Designing an antibody Fv against a DbpA RNA-binding domain

The target was a DbpA RNA-binding domain-containing protein from Eubacteriales, possibly just one domain of it.

Target sequence: MHSEVTRIYLNAGKKKKIRIIDIVGTFSNIKGINNEDIGVIEVHDLYSYVDVLNYKGEKFLKDYNQINIKKKLVKVRRDNKI

Starting Fv: VH: QVQLVQSGAEVKKPGSSVKVSCKASGGSSKRNFMSWVRQAPGQGLEWMGWILLNGRITNYAQKFQGRVIITADESSNTAYMELNSLKSEDTAVYYCAKLIFFYDSDSPGSFIGLANIWGQGTMVTVSS VL: DIVLTQTPLSLPVSLGDQASISCRSSQSLLDDDGTTYLHWYLQKPGQSPKLLIYKASNRFSGVPDRFSGSGSGTDFTLKISRVEAEDLGVYFCSQDLRDDSNTFGAGTKLELK

Computed backbone of the complex, before any changes:
């Protein structure tokens, strides 16, 4: 049920000029999340993934369904492989 | 205050490799990025790549993809840049630079990460 | 890659002159929300580069107000209202719009006539 690693889907990518450094900057500023808790990041044209480590991803998803990245409201959810 | 101290100058033969170190001392940061930039004699600056000092995230300039390896040792707060298959046109001063992040209060969640603290530079000379 | 073209490459001045340096980008550096990813650095002789202006027009902490940046999209200008001896050196514009395409202009050398 609780995974050490949670892959988070972001509904923004290269077409919204999202950079890896923007994702790291945003997530590491969230209370309880440090650099050590940020894993693999993939930025695609329309979406991105970020892995949140150390069992902190599920707590993040309980508190957030969207975040601001570069002045853009970005929806967040657990990666859905449907 | 954060200081960046780089390894000393190197003279290399074509075809060899060089590994330059950059140790950060003082301060700590949630966003501890290190960028590598070089400057050939009489020329401008050329970005090579950056690494998050936890070692998990790297990003390379397209020109150097496949020839550069940027790594970090979290325990010693040291970044490394290794450039392989050296050629005479790789003769340059190699800088590390620590990124700083600016919070823009007018734009929630907006950060600007820019190189602002630079090492002293490491001269690498590639000659026969 | 995004190419930044600086003009002039050399700018001879007398102390007290106004100086103006241009940077033109091959692609727009403007984000949808109005953020511009164009920055200016000064490299004094024998020193590493130092940040002057970020996001086209914002002075970094400690930078005198005689420095100003302007422009958006593809055309940018750095102005020095009254050149002082400490301002001599090479000025670079830079952009970091994309993760793998950070680039610098070739530089403008500000030097005494």
């Amino acid at each position: 049920m609780h995974s050490e690693v949670t892959r988070i889907y972001l509904n923004a990518g290269k077409k919204k000029k999202i950079r890896i450094i923007d994702i790291v900057g945003t997530f590491s500023n969230i209370k309880g999340i440090n650099n050590e808790d940020i894993g693999v990041i993939e930025v695609h044209d329309l979406y991105s993934y970020v892995d949140v480590l150390n069992y902190k991803g599920e707590k993040f998803l309980k508190d957030y369904n969207q975040i601001n990245i570069k002045k853009k409201l970005v929806k967040v959810r657990r990666d859905n492989k449907i | 205050q954060v200081q960046l101290v780089q390894s000393g100058a190197e003279v290399k033969k074509p075809g060899s490799s060089v590994k330059v170190s950059c140790k950060a001392s003082g301060g700590s940061s949630k966003r501890n990025f290190m960028s590598w930039v070089r400057q050939a004699p009489g020329q401008g600056l050329e970005w090579m790549g950056w690494i998050l000092l936890n070692g998990r995230i790297t990003n390379y300039a397209q020109k150097f993809q496949g020839r550069v390896i940027i790594t970090a040792d979290e325990s010693s707060n040291t970044a490394y840049m290794e450039l392989n298959s050296l050629k005479s046109e790789d003769t340059a001063v190699y800088y590390c630079a620590k990124l700083i992040f600016f919070y823009d209060s007018d734009s929630p969640g907006s950060f600007i990460g820019l190189a602002n603290i630079w090492g002293q530079g490491t001269m690498v000379t590639v000659s026969s | 890659d995004i190419v930044l073209t600086q003009t002039p490459l050399s700018l001879p001045v007398s102390l007290g002159d106004q100086a103006s340096i241009s940077c033109r980008s091959s692609q727009s550096l403007l984000d949808d929300d109005g953020t511009t990813y164009l920055h200016w650095y000064l490299q004094k002789p024998g020193q590493s580069p130092k940040l002057l202006i970020y996001k086209a027009s914002n002075r970094f902490s400690g930078v005198p107000d005689r420095f100003s940046g302007s422009g958006s999209g593809t055309d940018f200008t750095l102005k020095i209202s009254r050149v002082e001896a400490e301002d001599l050196g090479v000025y670079f514009c830079s952009q970091d719009l994309r993760d793998d395409s950070n680039t610098f202009g070739a530089g403008t050398k500000l030097e005494l006539k």

The site combined a helical face, including I20, I21 and V24, with nearby strands and loops bearing K17, R19 and K70 to K72. Numbering runs sequentially along each chain, and residues not assigned to the heavy or light chain belong to the target. All structures were predicted, and every outcome came from comparing computed interfaces, with nothing measured.

1. The first trial combined heavy-chain G109I with light-chain R98W + D99I. The glycine had made a backbone hydrogen bond with K70, the arginine had grazed K17 and R19, and the aspartate had contacted R19 and I20. The predicted effect on binding was negligible. The replacements packed against G25, K17 and a patch including I20 and V43, respectively, perhaps offsetting lost hydrogen bonds. The starting design remained the current lead.

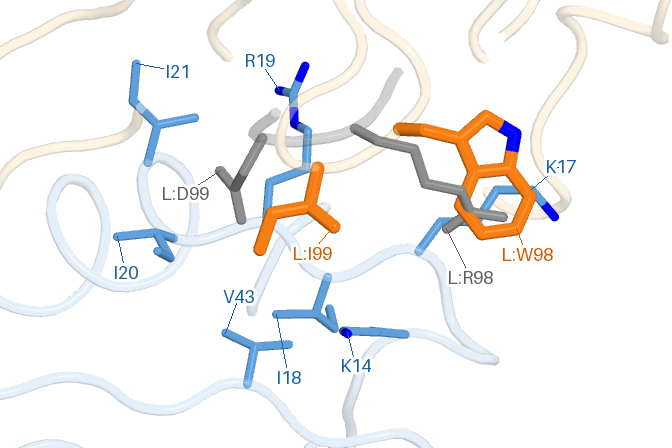
Light-chain D99I + R98W near target K17, R19 and I20, with old side chains gray, new ones orange and target residues blue. Here and below, any dashes link polar atoms that lie close in one sampled model; the text goes by what most predictions agree on, which may be fewer bonds.

2. Heavy-chain N32S + N54F + G113K replaced two residues that brushed N35 and I21 and, at position 54, one that hydrogen-bonded to the N35 backbone. In predicted binding, this was neither a gain nor a loss. The phenylalanine found little contact, while the lysine packed on I21 but approached the like-charged R19, possibly cancelling any benefit.

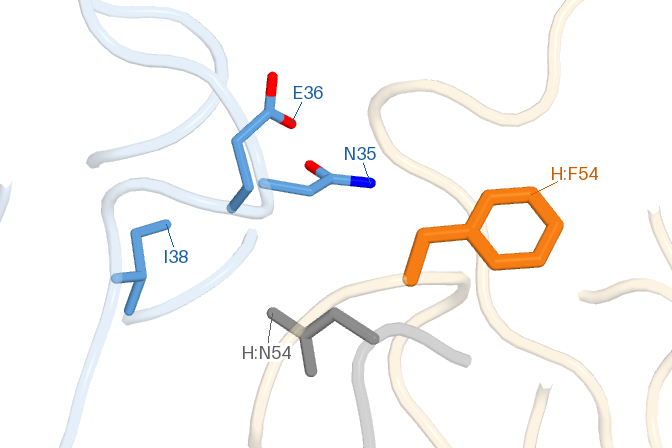
Heavy-chain N54F near target N35, E36 and I38.

3. Heavy-chain R56I + F111N came with light-chain T35I. The arginine had bonded to the E36 backbone, the phenylalanine had covered G25, T26 and N29, and the threonine had skimmed K71. The modelled variant performed on par with the current lead. Heavy-chain I56 packed on G39 and V40, which may have compensated for the scant contact made by the new asparagine.

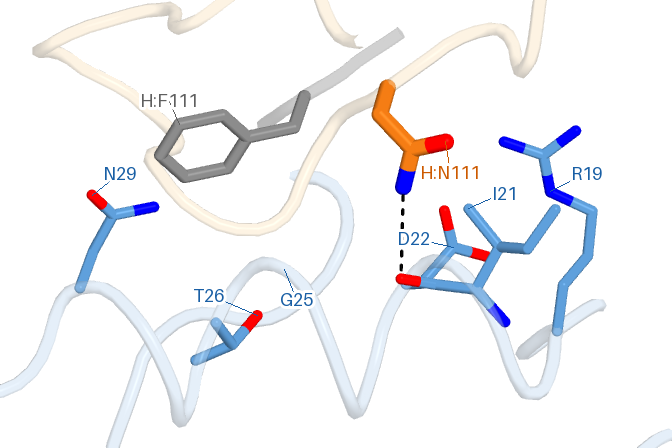
Heavy-chain F111N near target G25, T26 and N29.

4. In heavy-chain R56W + D104S + S107G, the arginine had contacted E36 and L53, the aspartate nothing steadily, and the serine K71. The binder was predicted to match the current lead. Tryptophan lay against G39, V40 and L53, and heavy-chain P108 made a backbone bond with K71, suggesting an even exchange of contacts.

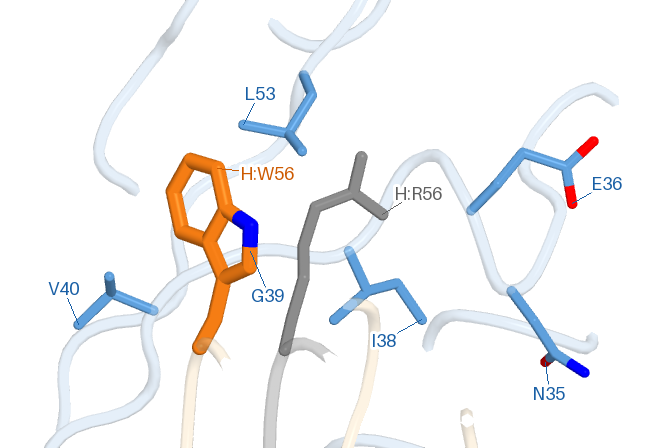
Heavy-chain R56W near target G39, V40 and L53.

5. Heavy-chain N32A + D104L altered two largely unengaged positions, while light-chain D96E replaced a salt-bridge partner of R19. The computed complex was about as tight as before. Glutamate preserved both the bridge and a backbone hydrogen bond, so either acid appeared to fit.

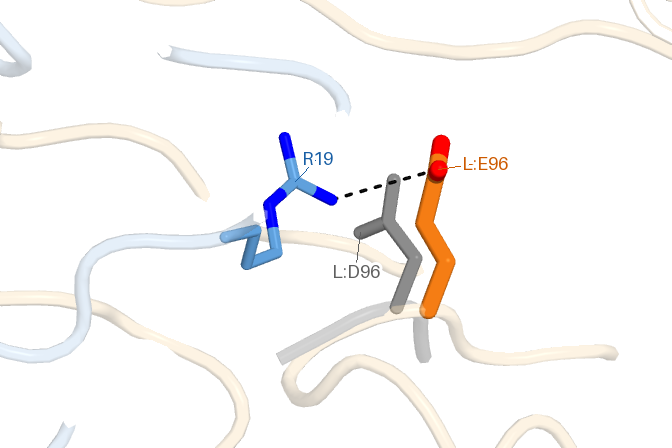
Light-chain D96E beside target R19.

6. Heavy-chain R31K was joined by light-chain L30F + D31G. The arginine had contacted S28 and N29, the leucine had no steady partner, and the aspartate had bridged to K70 and K72. The predicted effect was unfavorable. The lysine only brushed N35, and glycine made no stable contact. Removing an acid from beside clustered lysines was a plausible cause.

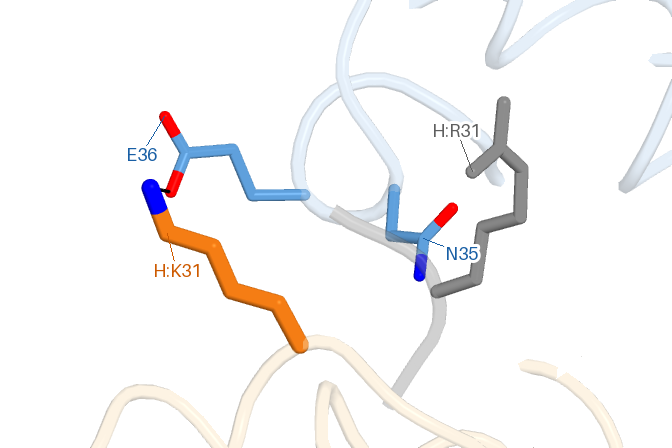
Heavy-chain R31K near target N35 and E36, with the old binder laid onto the new pose.

7. Heavy-chain R31F + light-chain L30F again replaced the partner of S28 and N29 and the unengaged leucine. Predicted binding neither advanced nor fell back. The heavy-chain phenylalanine had no steady contact, and the light-chain one bonded to K17 through its backbone. The arginine thus seemed dispensable, casting further suspicion on light-chain D31G in trial 6.

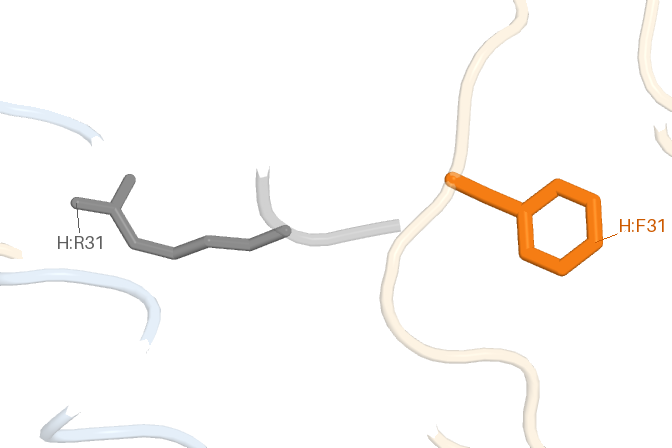
Heavy-chain R31F, with the old binder laid onto the new pose and no target residue close enough to draw.

8. Heavy-chain N54I + S110R and light-chain D96V replaced residues touching N35, K70 and R19, respectively. The variant performed worse than the current lead in prediction. Its placement was too uncertain for contacts to be read. Losing an acid and adding an arginine beside basic target residues might both have hurt.

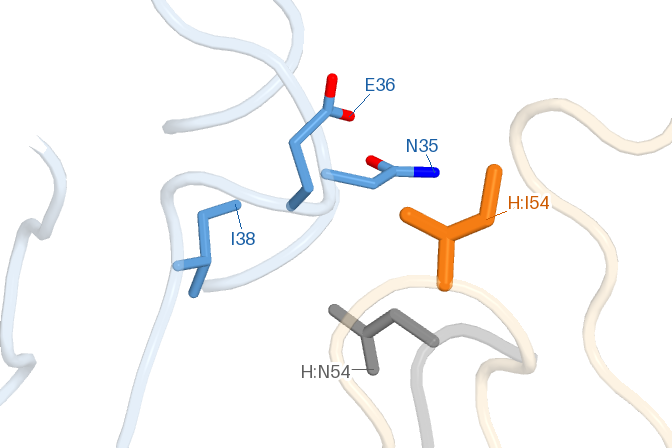
Heavy-chain N54I near target N35, E36 and I38.

9. Heavy-chain N54R + I57V + Y103E changed the asparagine bonded to N35, an isoleucine loosely facing V24 and I41, and a tyrosine without steady contact. The binder was predicted to outbind the current lead. Arginine formed a salt bridge and a backbone bond with E36, valine packed on V24 and I41, and glutamate hydrogen-bonded to N29. Each suited its surroundings, though none could be credited alone. This variant became the current lead.

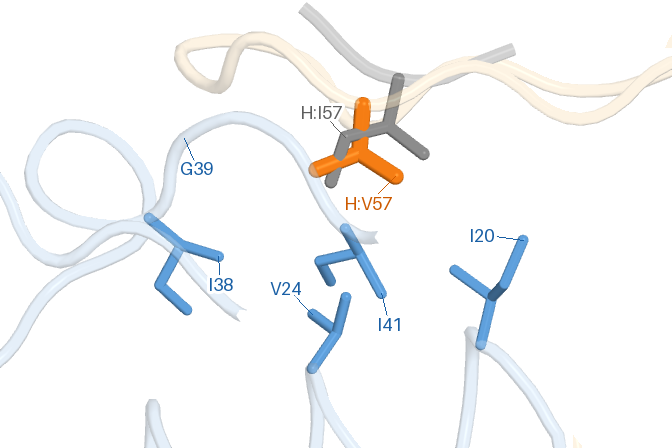
Heavy-chain I57V near target V24, I38 and I41.

10. Heavy-chain G55I + light-chain R98K replaced a glycine grazing N35 and I38 and an arginine close to the like-charged K17 and K70. The modelled complex was tighter. Isoleucine packed on G39 and I41, while lysine kept the packing on K17 without the close approach of charges. Added burial or eased repulsion could explain the gain, and both replacements were carried forward.

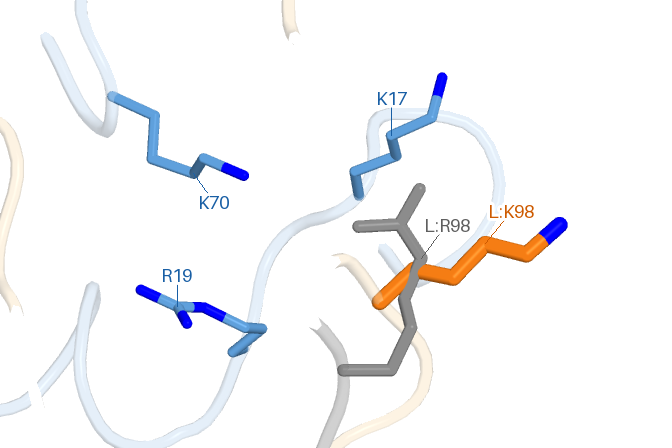
Light-chain R98K near target K17, R19 and K70.

11. Heavy-chain K30V + light-chain D96F removed a lysine contacting N35 and the acid paired with R19. The predicted effect was strongly unfavorable. Valine made no steady contact, and phenylalanine kept only the backbone bond to R19. Together with trials 5 and 8, this suggested that the salt bridge mattered, although the lysine may have counted too.

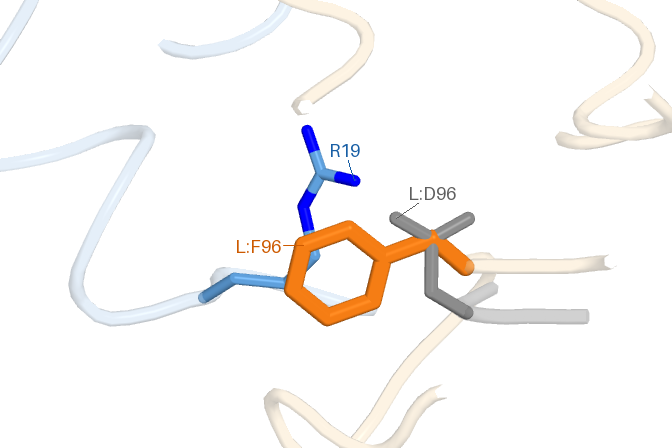
Light-chain D96F beside target R19.

12. Heavy-chain S28T + F102P + D104S involved three positions with no steady target contact. For predicted binding, this was a step backward. The new residues were equally unengaged, so the contacts offered no explanation.

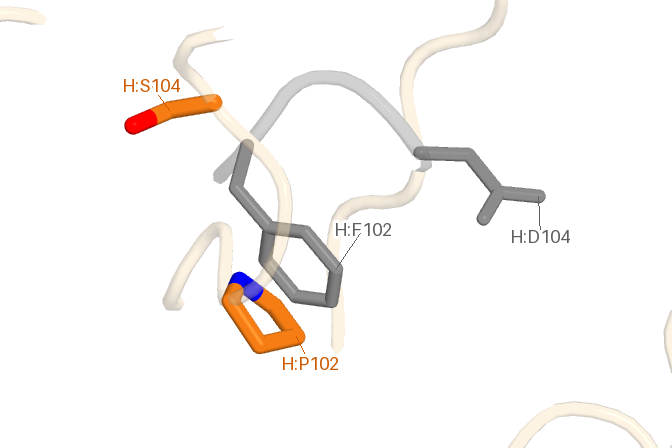
Heavy-chain D104S + F102P, with the old binder laid onto the new pose and no target residue close enough to draw.

13. Heavy-chain F102P + D104S repeated two of those replacements at unengaged positions. In the model, this variant also fared worse than the current lead, so the threonine was not needed for a loss. Neither new residue held the target, but heavy-chain E103 lost its bond to N29. Proline, which restricts the backbone, may have disturbed CDR-H3.

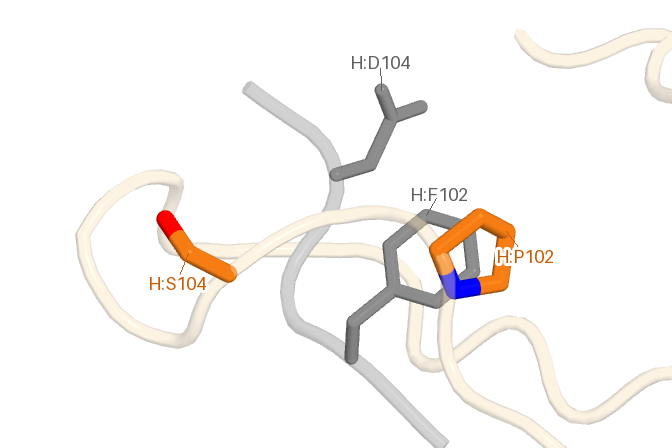
Heavy-chain F102P + D104S, with the old binder laid onto the new pose and no target residue within drawing range.

14. Heavy-chain F33L + D104S replaced a ring packed on I21 and the unengaged aspartate. The binder was expected to underperform the current lead. Leucine scarcely reached I21, and heavy-chain F101 lost contact with G25. Since D104S had been tolerated in trial 4, poorer packing on the helix was the likelier cause.

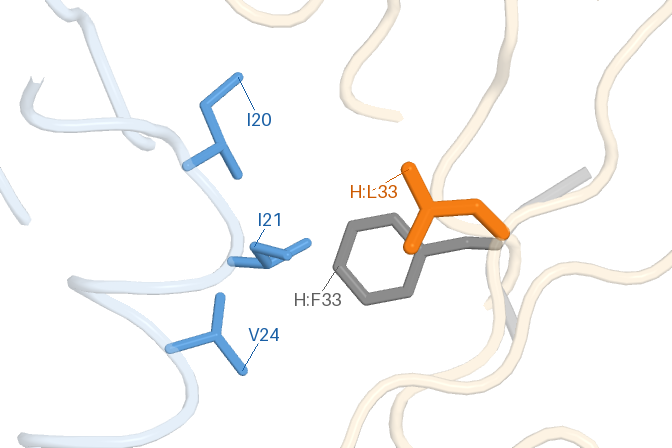
Heavy-chain F33L near target I20, I21 and V24.

15. Heavy-chain F111L accompanied light-chain Y37R + K98N. The phenylalanine had contacted R19, G25 and T26, the tyrosine R19 and K70, and the lysine K17. The predicted complex was far weaker, with no reliable placement. Trial 3 had tolerated losing the phenylalanine, so an arginine facing two positive residues was a reasonable but unproven suspect.

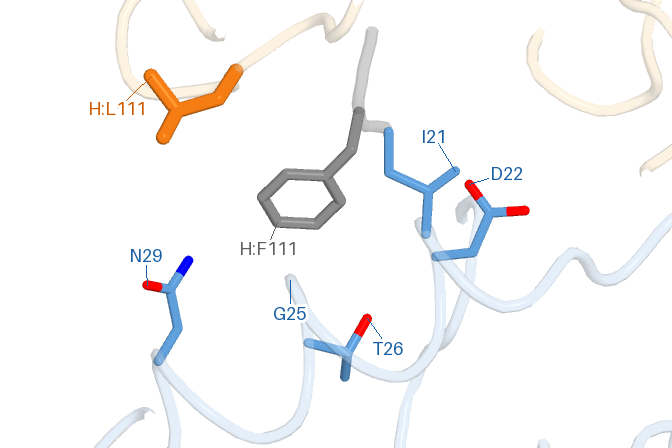
Heavy-chain F111L near target G25 and T26, with the variant laid onto the earlier design's pose.

16. Heavy-chain I55G + F101L + D104S replaced the isoleucine on G39 and I41, a ring on I21 and G25, and the unengaged aspartate. The predicted effect was favorable. The restored glycine made little contact, leucine retained I21, and heavy-chain K30 gained bonds to the S28 and I33 backbones. Smaller side chains may have let the loops settle differently. All three replacements were kept.

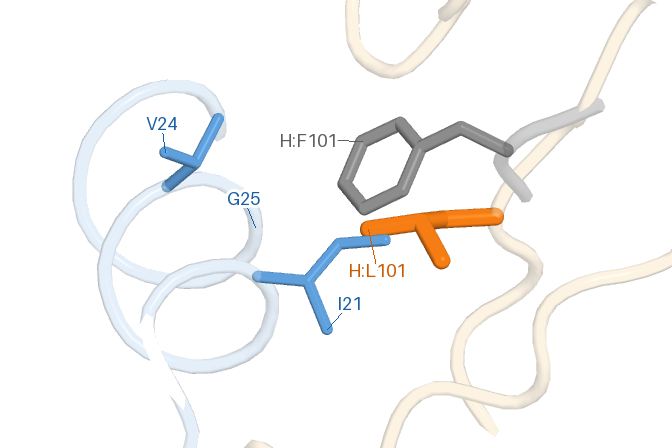
Heavy-chain F101L near target I21, V24 and G25.

This variant was the best overall, with a confidently modelled interface and predicted binding far better than at the start. It carried heavy-chain N54R + I57V + F101L + Y103E + D104S and light-chain R98K.

Final Fv: VH: QVQLVQSGAEVKKPGSSVKVSCKASGGSSKRNFMSWVRQAPGQGLEWMGWILLRGRVTNYAQKFQGRVIITADESSNTAYMELNSLKSEDTAVYYCAKLILFESSDSPGSFIGLANIWGQGTMVTVSS VL: DIVLTQTPLSLPVSLGDQASISCRSSQSLLDDDGTTYLHWYLQKPGQSPKLLIYKASNRFSGVPDRFSGSGSGTDFTLKISRVEAEDLGVYFCSQDLKDDSNTFGAGTKLELK

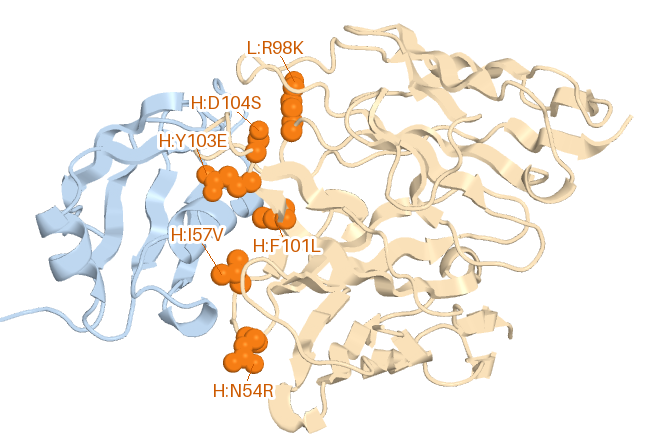
The final complex, with the target pale blue, the binder pale orange and side chains that differ from the start as orange spheres.

The predictions favored hydrophobic cover for I20, I21 and V24, supplied by heavy-chain F33, W50, L52, V57 and L101, with an aromatic ring preferred at 33 and modest side chains sufficient at 57 and 101. Around this patch, they favored polar heavy-chain partners: K30 for the S28 and I33 backbones, R54 near E36, and E103 for N29. The basic loops appeared to want light-chain acids, at 96 for R19 and at 31 for the lysines, with light-chain Y37 packed against R19 and K70. Although no replacement was tested alone, the predictions argued against removing those acids, adding arginines beside the basic loops, or putting proline at heavy-chain position 102.